# Substitutions in a minibinder against an AraC/XylS-type protein

The target is an HTH araC/xylS-type domain-containing protein from Bacteroidota.

Target sequence: MFNNIYIDPIVILTEKEARVFDKLVDDLTEELNNETLSDIVPRAYLQLFLAKSSSIKMNAVSNKNNDSERDELMEQFSQLLDEHFLNLHKPVDYAELLSMSRDNFTRRCTRYFRKSPSQLIQEKLMLEAKKQLHLTRQSIKEIAYNLRFQDEFYFSRVFKKFTKVSPQAFRDKTGISIVADMSKD

Starting minibinder: MITKEQLKKIAEYGLKSKDKELASMALSMFAILFNYLGDYIYDESEKEYFELEDLLEDFKEEIKEKFGN

This is the structural model for those sequences.
């Protein structure tokens, strides 16, 4: 039985394969808009999509048993991320710095790190958030702005997803104590 | 180009299904597409990226509760 084969890491697509995905999604969602009584056609599209995804993954696995070489461009990405993550939050920004297309950048990054560029960028931002919560007295709002989040609400949601606790709860547990400063109030 | 609305439609279909296999296939398709498109969605809107990630988690939990372990 093919348990969990569709939950495995990212499928790397050629341009031709991407067009196949586009068409299958279009056809499935068009069928879903028709409000049919039967699941026969939607089930067939779901099965076809998952079969194609599995086939693409199997081909990728059989072709990737030669990663004895380190990928210098991905090591350059890691360095660029360390240098720019406070100001450059989008994968496309890093792809441009590396003179790579967005698709090639994502594909290569995923193969090398086993995480997408956006995942790596988010992780870097959250590590910095933890550091600022732990080492400074800056407000949650100030930290969100230092890290270039749209607003404190989004920062707090993302932080809680990564750490399982709110920024304030994290600070209360690990941060610089302010209890002594407030004890006379 | 695959849109946020198309992803939501697939999730809605799976969430309404009474058939475990059908719901699981829709979840798998949604998860694969979200992973494939994640950087593109994130580039365009961090807000939409996290909304879809929330939907993925809701979908997983709903299937677990509706159909059991």
């Amino acid at each position: 039985m093919f348990n969990n084969i569709y939950i495995d890491p990212i499928v790397i697509l050629t341009e031709k394969e991407a067009r196949v995905f586009d068409k299958l999604v279009d056809d499935l969602t068009e069928e879903l808009n028709n409000e049919t009584l039967s699941d026969i056609v939607p089930r067939a599209y779901l099965q076809l999509f998952l079969a194609k995804s599995s086939s693409i993954k199997m081909n990728a696995v059989s072709n990737k048993n030669n990663d004895s070489e380190r990928d210098e461009l991905m090591e350059q990405f890691s360095q660029l991320l360390d240098e720019h993550f406070l100001n450059l939050h989008k994968p496309v920004d890093y792809a441009e710095l590396l003179s790579m297309s967005r698709d090639n950048f994502t594909r290569r990054c995923t193969r090398y790190f086993r995480k997408s560029p956006s995942q790596l960028i988010q992780e870097k931002l959250m590590l910095e958030a933890k550091k600022q919560l732990h080492l400074t007295r800056q407000s949650i709002k100030e930290i969100a702005y230092n890290l270039r989040f749209q607003d404190e609400f989004y920062f707090s949601r993302v932080f809680k997803k990564f750490t399982k606790v709110s920024p304030q709860a994290f600070r209360d547990k690990t941060g610089i104590s302010i209890v002594a400063d407030m004890s006379k109030d | 180009m695959i849109t946020k609305e198309q992803l939501k439609k697939i999730a809605e279909y799976g969430l309404k299904s009474k058939d475990k296999e059908l719901a699981s296939m829709a979840l798998s398709m949604f998860a694969i597409l979200f992973n494939y498109l994640g950087d593109y969605i994130y580039d365009e809107s961090e807000k939409e990226y996290f909304e879809l990630e929330d939907l993925l988690e809701d979908f997983k939990e709903e299937i677990k509760e509706k159909f059991g372990n």

All structures and binding outcomes here are computed predictions, not laboratory measurements.

## Trial 1: K9Q and G38Q

With K9Q and G38Q, the binder is predicted to hold the target more tightly than the starting design does. In the binder's first helix, Lys9 lies against target Leu32 and hydrogen-bonds to Asn33. Gln9 keeps that bond and leans toward target Thr29 instead.

In the second helix, Gly38 only grazes target Ser118, whereas Gln38 hydrogen-bonds to target Ser116 and rests against Gln119. Reaching this polar patch plausibly supplies the gain, though the substitutions are not tested separately. Both are carried forward in what is now the current lead.

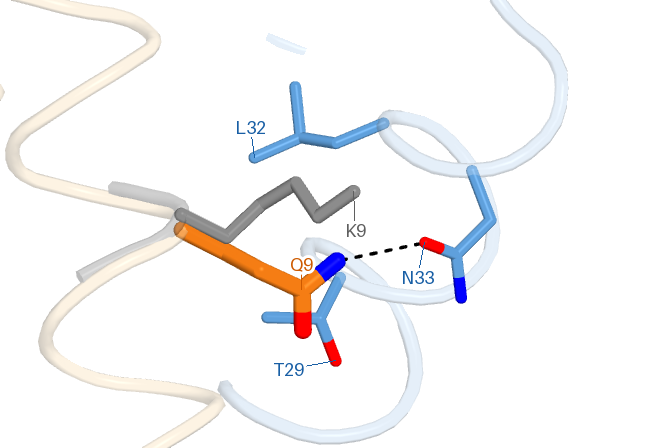
K9Q, with the old side chain in gray, the new one in orange, and target Thr29, Leu32 and Asn33 in blue. Here and below, any dashes link polar atoms that lie close in one sampled model; the discussion ignores those that don't recur across predictions.

## Trial 2: I2V and F50L

The I2V/F50L variant is expected to bind about as well as the current lead. Near the binder's N-terminus, Ile2 touches target Phe21, Asp22 and Val25. The shorter valine gives up Phe21 but makes a backbone hydrogen bond to Asp22.

In the third helix, Phe50 sits against target Gln122, Tyr154 and Val158. Leucine keeps Tyr154 and Val158 and exchanges Gln122 for Lys161, suggesting that a nonaromatic hydrophobe can serve here. Neither substitution is kept.

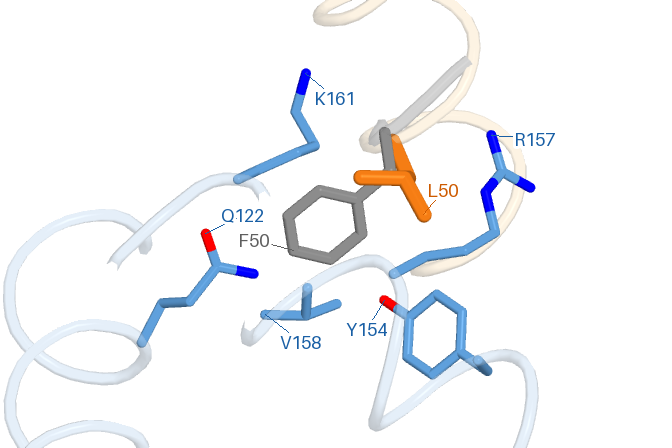
F50L beside target Gln122, Tyr154, Arg157, Val158 and Lys161.

## Trial 3: Y36I and D43M

Between the current lead and the Y36I/D43M variant, the prediction favors neither. Both positions are in the second helix. Ile36 retains the tyrosine's contact with target Leu13 and adds Phe21. Asp43 forms a salt bridge with target Arg102 and hydrogen bonds with Lys90 and Val92, while Met43 finds no lasting partner.

The binder also shifts on the target, and its Ile32 and Asn35 leave target Pro9. The contacts do not explain why these losses cost so little. The current lead stays.

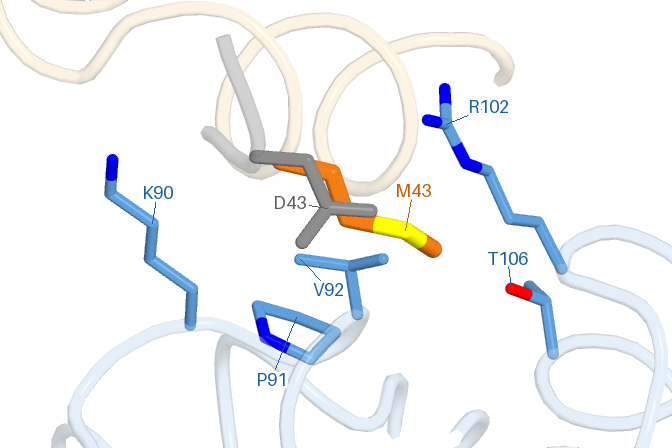
D43M with target Lys90, Pro91, Val92, Arg102 and Thr106.

## Trial 4: N35D and F50I

The binder receives N35D and F50I, and the predicted outcome is a decline in binding. Asp35, in the second helix, keeps the asparagine's contact with target Pro9 and adds Val11, placing a charge beside nonpolar side chains. Ile50 holds only target Val158, losing Gln122 and Tyr154.

Since leucine is tolerated at position 50, the β-branched shape of isoleucine may be at fault, but the cost of desolvating Asp35 is also a candidate. The pair is dropped.

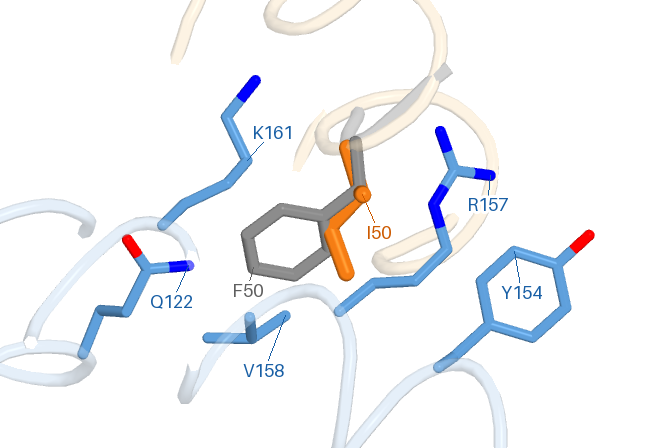
F50I among target Gln122, Tyr154, Arg157, Val158 and Lys161.

## Trial 5: L27V and L33W

Owing to L27V and L33W, the modelled complex weakens. In the second helix, Leu27 reaches target Ile5, and valine falls short of it. Leu33 nestles against target Val25 and Phe49, while tryptophan keeps Phe49 and trades Val25 for Phe21.

Either the lost hydrophobic contact at position 27 or an awkward fit of the large indole could be responsible. Neither substitution is carried forward.

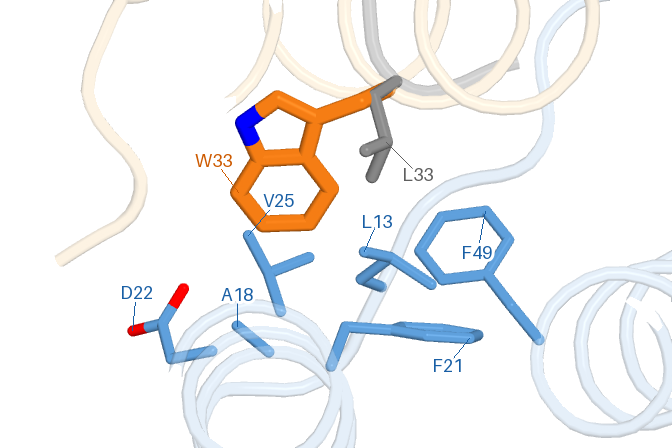
L33W with nearby target residues, including Phe21, Val25 and Phe49.

## Trial 6: L27E and Y36F

For L27E with Y36F, predicted binding goes down. Glu27, like valine, loses the contact with target Ile5. Phe36 keeps target Leu13 and adds Val11 and Phe21, neighbors that should suit a nonpolar ring, although binder Ile32 loses target Pro9 and Val11.

Both variants lacking Leu27 fare worse, which hints that this leucine matters, but each carries a second substitution. The current lead is unchanged.

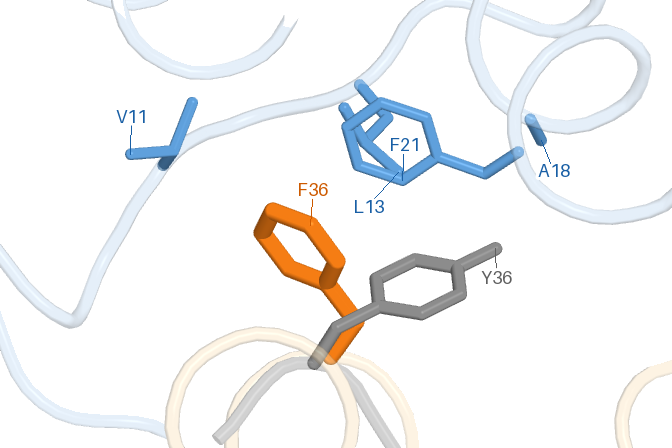
Y36F beside target Val11, Leu13, Ala18 and Phe21.

## Trial 7: L33A and Y40F

With L33A and Y40F, the binder is predicted to bind about as tightly as the current lead. Ala33 is too short to reach target Val25 or Phe49. Farther along the second helix, Phe40 still lies against target Arg102 but lacks the hydroxyl that bonded Tyr40 to target Asp103.

Meanwhile, the backbone of binder Met1 and Ile2 gains hydrogen bonds to target Asp22. The lost contacts may be dispensable, or such adjustments may offset them. The pair is not adopted.

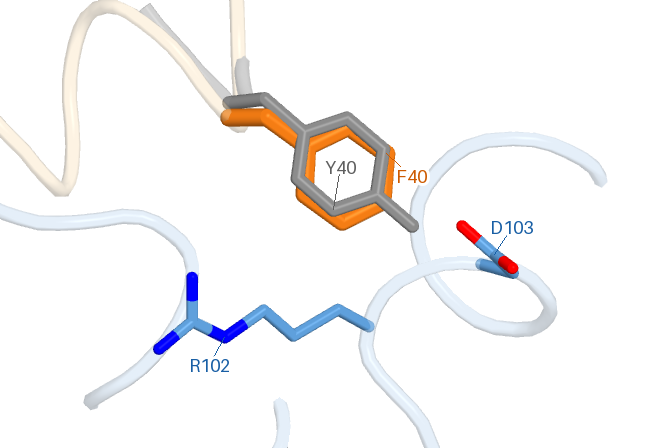
Y40F next to target Arg102 and Asp103.

## Trial 8: L33G and N35D

The L33G/N35D variant is expected to bind less avidly than the current lead. Gly33 loses target Val25 and Phe49, and Asp35 leaves target Pro9 and merely brushes Ile10.

Alanine loses the same contacts at position 33 with no net penalty, so that loss alone is a poor explanation. Glycine may destabilize the helix, or Asp35, also present in the weaker variant of trial 4, may suit its nonpolar surroundings badly. Both are discarded.

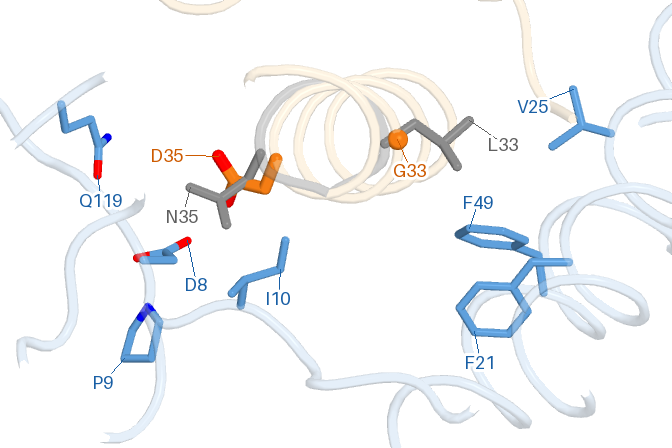
N35D and L33G with target residues including Pro9, Ile10, Val25 and Phe49.

## Trial 9: Q6F and E51D

Of the current lead and the Q6F/E51D variant, the better predicted binder is the variant. In the first helix, Gln6 touches target Val25 and hydrogen-bonds to Asp26 and Thr29. Phe6 gives up those bonds and settles against target Val25 and Leu28. In the third helix, Glu51 has no stable partner, whereas the shorter Asp51 forms a salt bridge with target Arg157.

Covering nonpolar surface and pairing charges could each help, and their shares cannot be separated. This variant becomes the current lead, retaining Gln9 and Gln38.

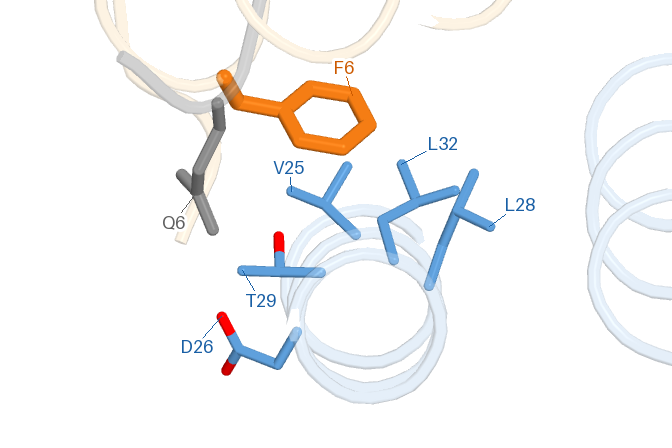
Q6F with target Val25, Asp26, Leu28, Thr29 and Leu32.

## Trial 10: S17T and F50D

S17T and F50D are introduced, and the computed outcome is a steep decline in binding. In the loop after the first helix, Ser17 makes no persistent contact, and threonine only skims target Asp39.

In the current lead, Phe50 lies among target Gln122, Phe149, Tyr154 and Val158. Aspartate loses Phe149 but gains hydrogen bonds to Gln122 and Tyr154 and a salt bridge to target Lys161. These probably fail to repay the cost of putting a carboxylate on a largely hydrophobic patch, though Thr17 may contribute. The current lead stands.

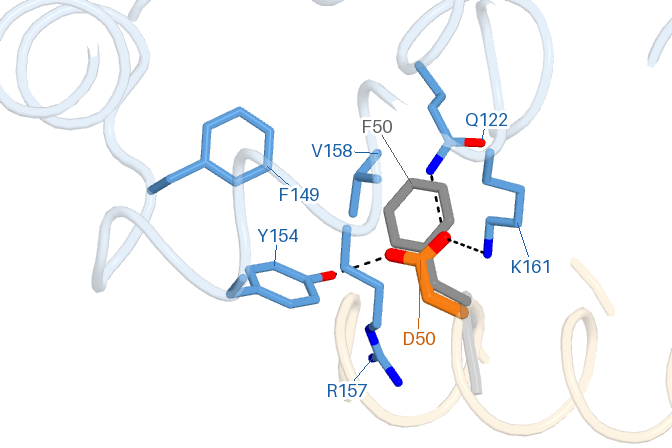
F50D among target Gln122, Phe149, Tyr154, Arg157, Val158 and Lys161.

## Trial 11: Y40K and F50D

With Y40K and F50D in place, the complex is predicted to weaken. Lys40 loses the tyrosine's hydrogen bond to target Asp103 and hardly meets Arg102, whose charge it shares. Asp50 again makes polar contacts with target Gln122, Tyr154 and Lys161, this time losing Val158 as well as Phe149.

A second decline with Asp50 supports a preference for a hydrophobe there, although the contacts do not explain why this one is smaller. Neither substitution is kept.

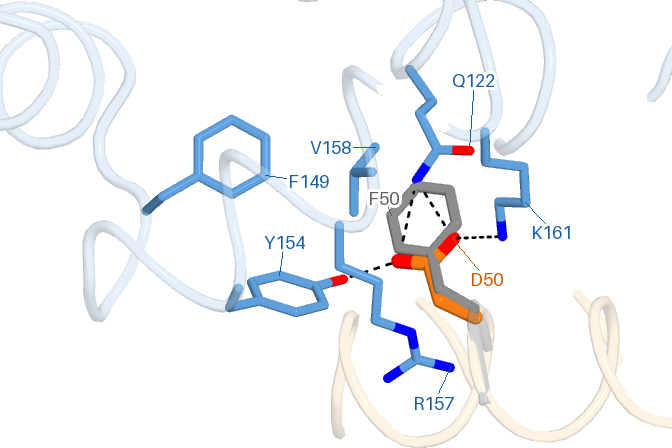
F50D with surrounding target residues, including Phe149, Tyr154, Val158 and Lys161.

## Trial 12: S24E and E46P

For S24E with E46P, predicted binding falls sharply. Position 24, in the second helix, has no regular contact with the target as either serine or glutamate. In the third helix, Pro46 preserves the glutamate's backbone hydrogen bond to target Tyr154 and also rests against that residue.

Nothing in these contacts accounts for the drop. Proline may distort the helix, or the new charge at position 24 may be poorly accommodated. The pair is dropped.

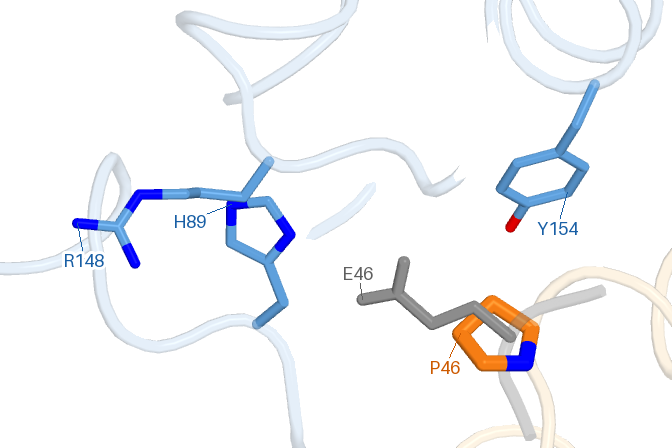
E46P with target His89, Arg148 and Tyr154.

## Trial 13: S17T and L55E

With S17T and L55E, the binder is predicted to bind less tightly. Thr17 again just grazes target Asp39, and position 55, in the third helix, has no settled target contact before or after.

The cause may therefore lie within the binder: threonine could alter the loop, or glutamate could disturb helix packing that leucine supports. The recurrence of S17T also cautions against blaming trial 10 entirely on Asp50. The current lead is retained.

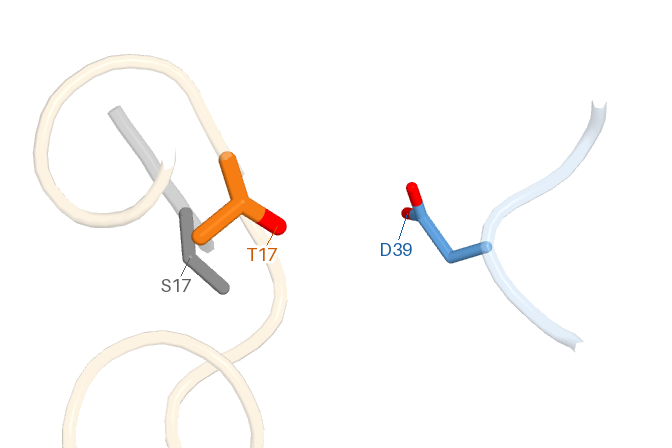
S17T near target Asp39.

## Trial 14: M1Y and E21H

The M1Y/E21H variant is expected to bind far less avidly than the current lead. Tyr1 keeps the backbone hydrogen bond that Met1 makes to target Asp26. Early in the second helix, Glu21 forms a salt bridge with target Arg43, which the mostly neutral histidine scarcely reaches.

Losing that charge pair is the likelier cause, though an effect of the tyrosine cannot be excluded. Both substitutions are discarded.

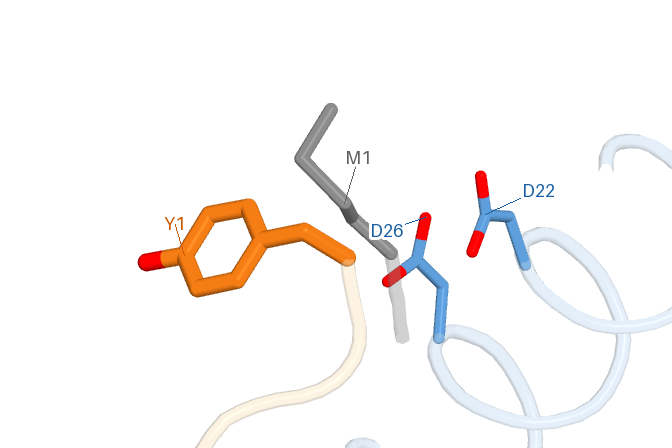
M1Y beside target Asp22 and Asp26.

## Trial 15: F6M and D19T

Between the current lead and the F6M/D19T variant, the prediction favors the current lead by a wide margin. Met6 keeps target Val25 but exchanges Leu28 for Thr29, and the binder's N-terminal backbone loses its bonds to target Asp22 and Asp26. In the loop before the second helix, Asp19 forms a salt bridge with target Arg43, while Thr19 has no lasting contact.

As in trial 14, a large loss accompanies removal of an acidic partner of Arg43, suggesting that this arginine is an anchor. Neither trial isolates that effect. The pair is not adopted.

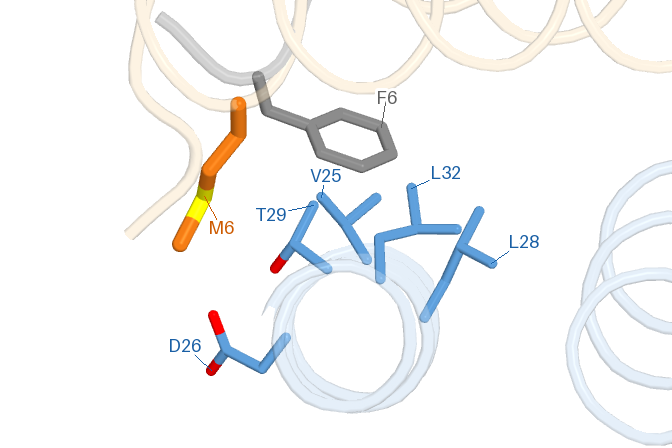
F6M with target Val25, Asp26, Leu28, Thr29 and Leu32.

## Trial 16: Y49F and K60P

The binder receives Y49F and K60P, and predicted binding declines steeply. In the third helix, Tyr49 lies against target Ser118 and hydrogen-bonds to Gln122. Phe49, lacking the hydroxyl, meets target Tyr154 instead. The binder shifts as a whole, and its Ile2 loses target Phe21 and Asp22.

Position 60 has no stable target contact in either form, but proline could break the same helix. That disruption, the lost hydrogen bond or both may explain the result. Neither substitution is kept.

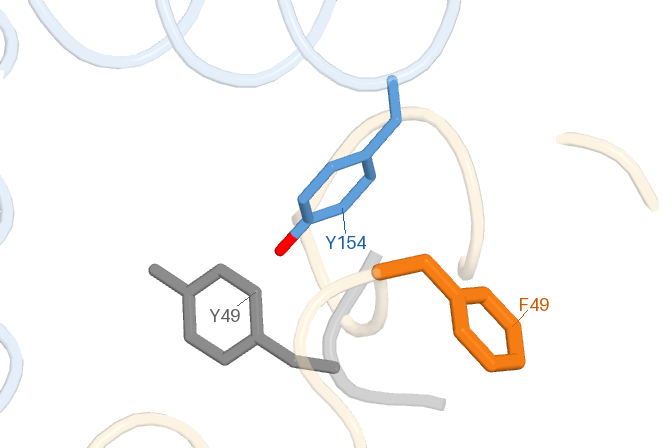
Y49F and target Tyr154, with the old binder superimposed on the new pose.

## The final design

The best design overall comes from trial 9 and carries Q6F, K9Q, G38Q and E51D. It is predicted to bind better than the starting design, and its interface is modelled with confidence.

Final sequence: MITKEFLKQIAEYGLKSKDKELASMALSMFAILFNYLQDYIYDESEKEYFDLEDLLEDFKEEIKEKFGN

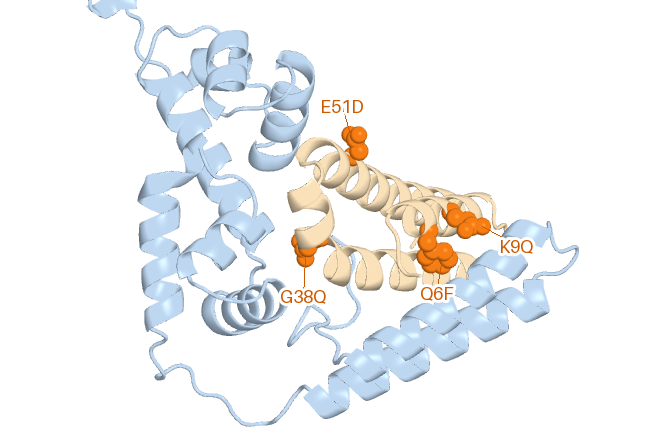
The whole final complex, with the target in pale blue, the binder in pale orange and the side chains that differ from the start as orange spheres.

## What this target wants from a binder

The predictions favor hydrophobic contacts bordered by acidic side chains that meet the target's basic residues. Because every trial pairs two substitutions, preferences at single positions are inferences.

Among the charged positions, the strongest case is for keeping binder Asp19 and Glu21 against target Arg43. Binder Asp51, Glu53 and Asp54 similarly face target Arg157 and Lys161. The favored hydrophobes are phenylalanine at position 6, against target Val25 and Leu28, phenylalanine or leucine at 50, against target Tyr154 and Val158, and leucine at 27. Binder Met25, Met29 and Ile32 cover the surface around target Leu46 and Phe49, though they are never varied.

The favored polar contacts join binder Gln9 to target Asn33, Gln38 to Ser116, and Tyr49 to Gln122. Binder Asp39, also unvaried, bonds to target Thr106, Ser116 and Ser118. Binder positions 2, 33, 36, 40 and 43 each tolerate at least one replacement in the pairs tried.

The predictions argue against removing either partner of target Arg43, placing aspartate at binder position 35 or 50, and putting proline or glycine into the helices. They also counsel care at binder Ser17 and Leu55, since a residue with little target contact may still support the fold.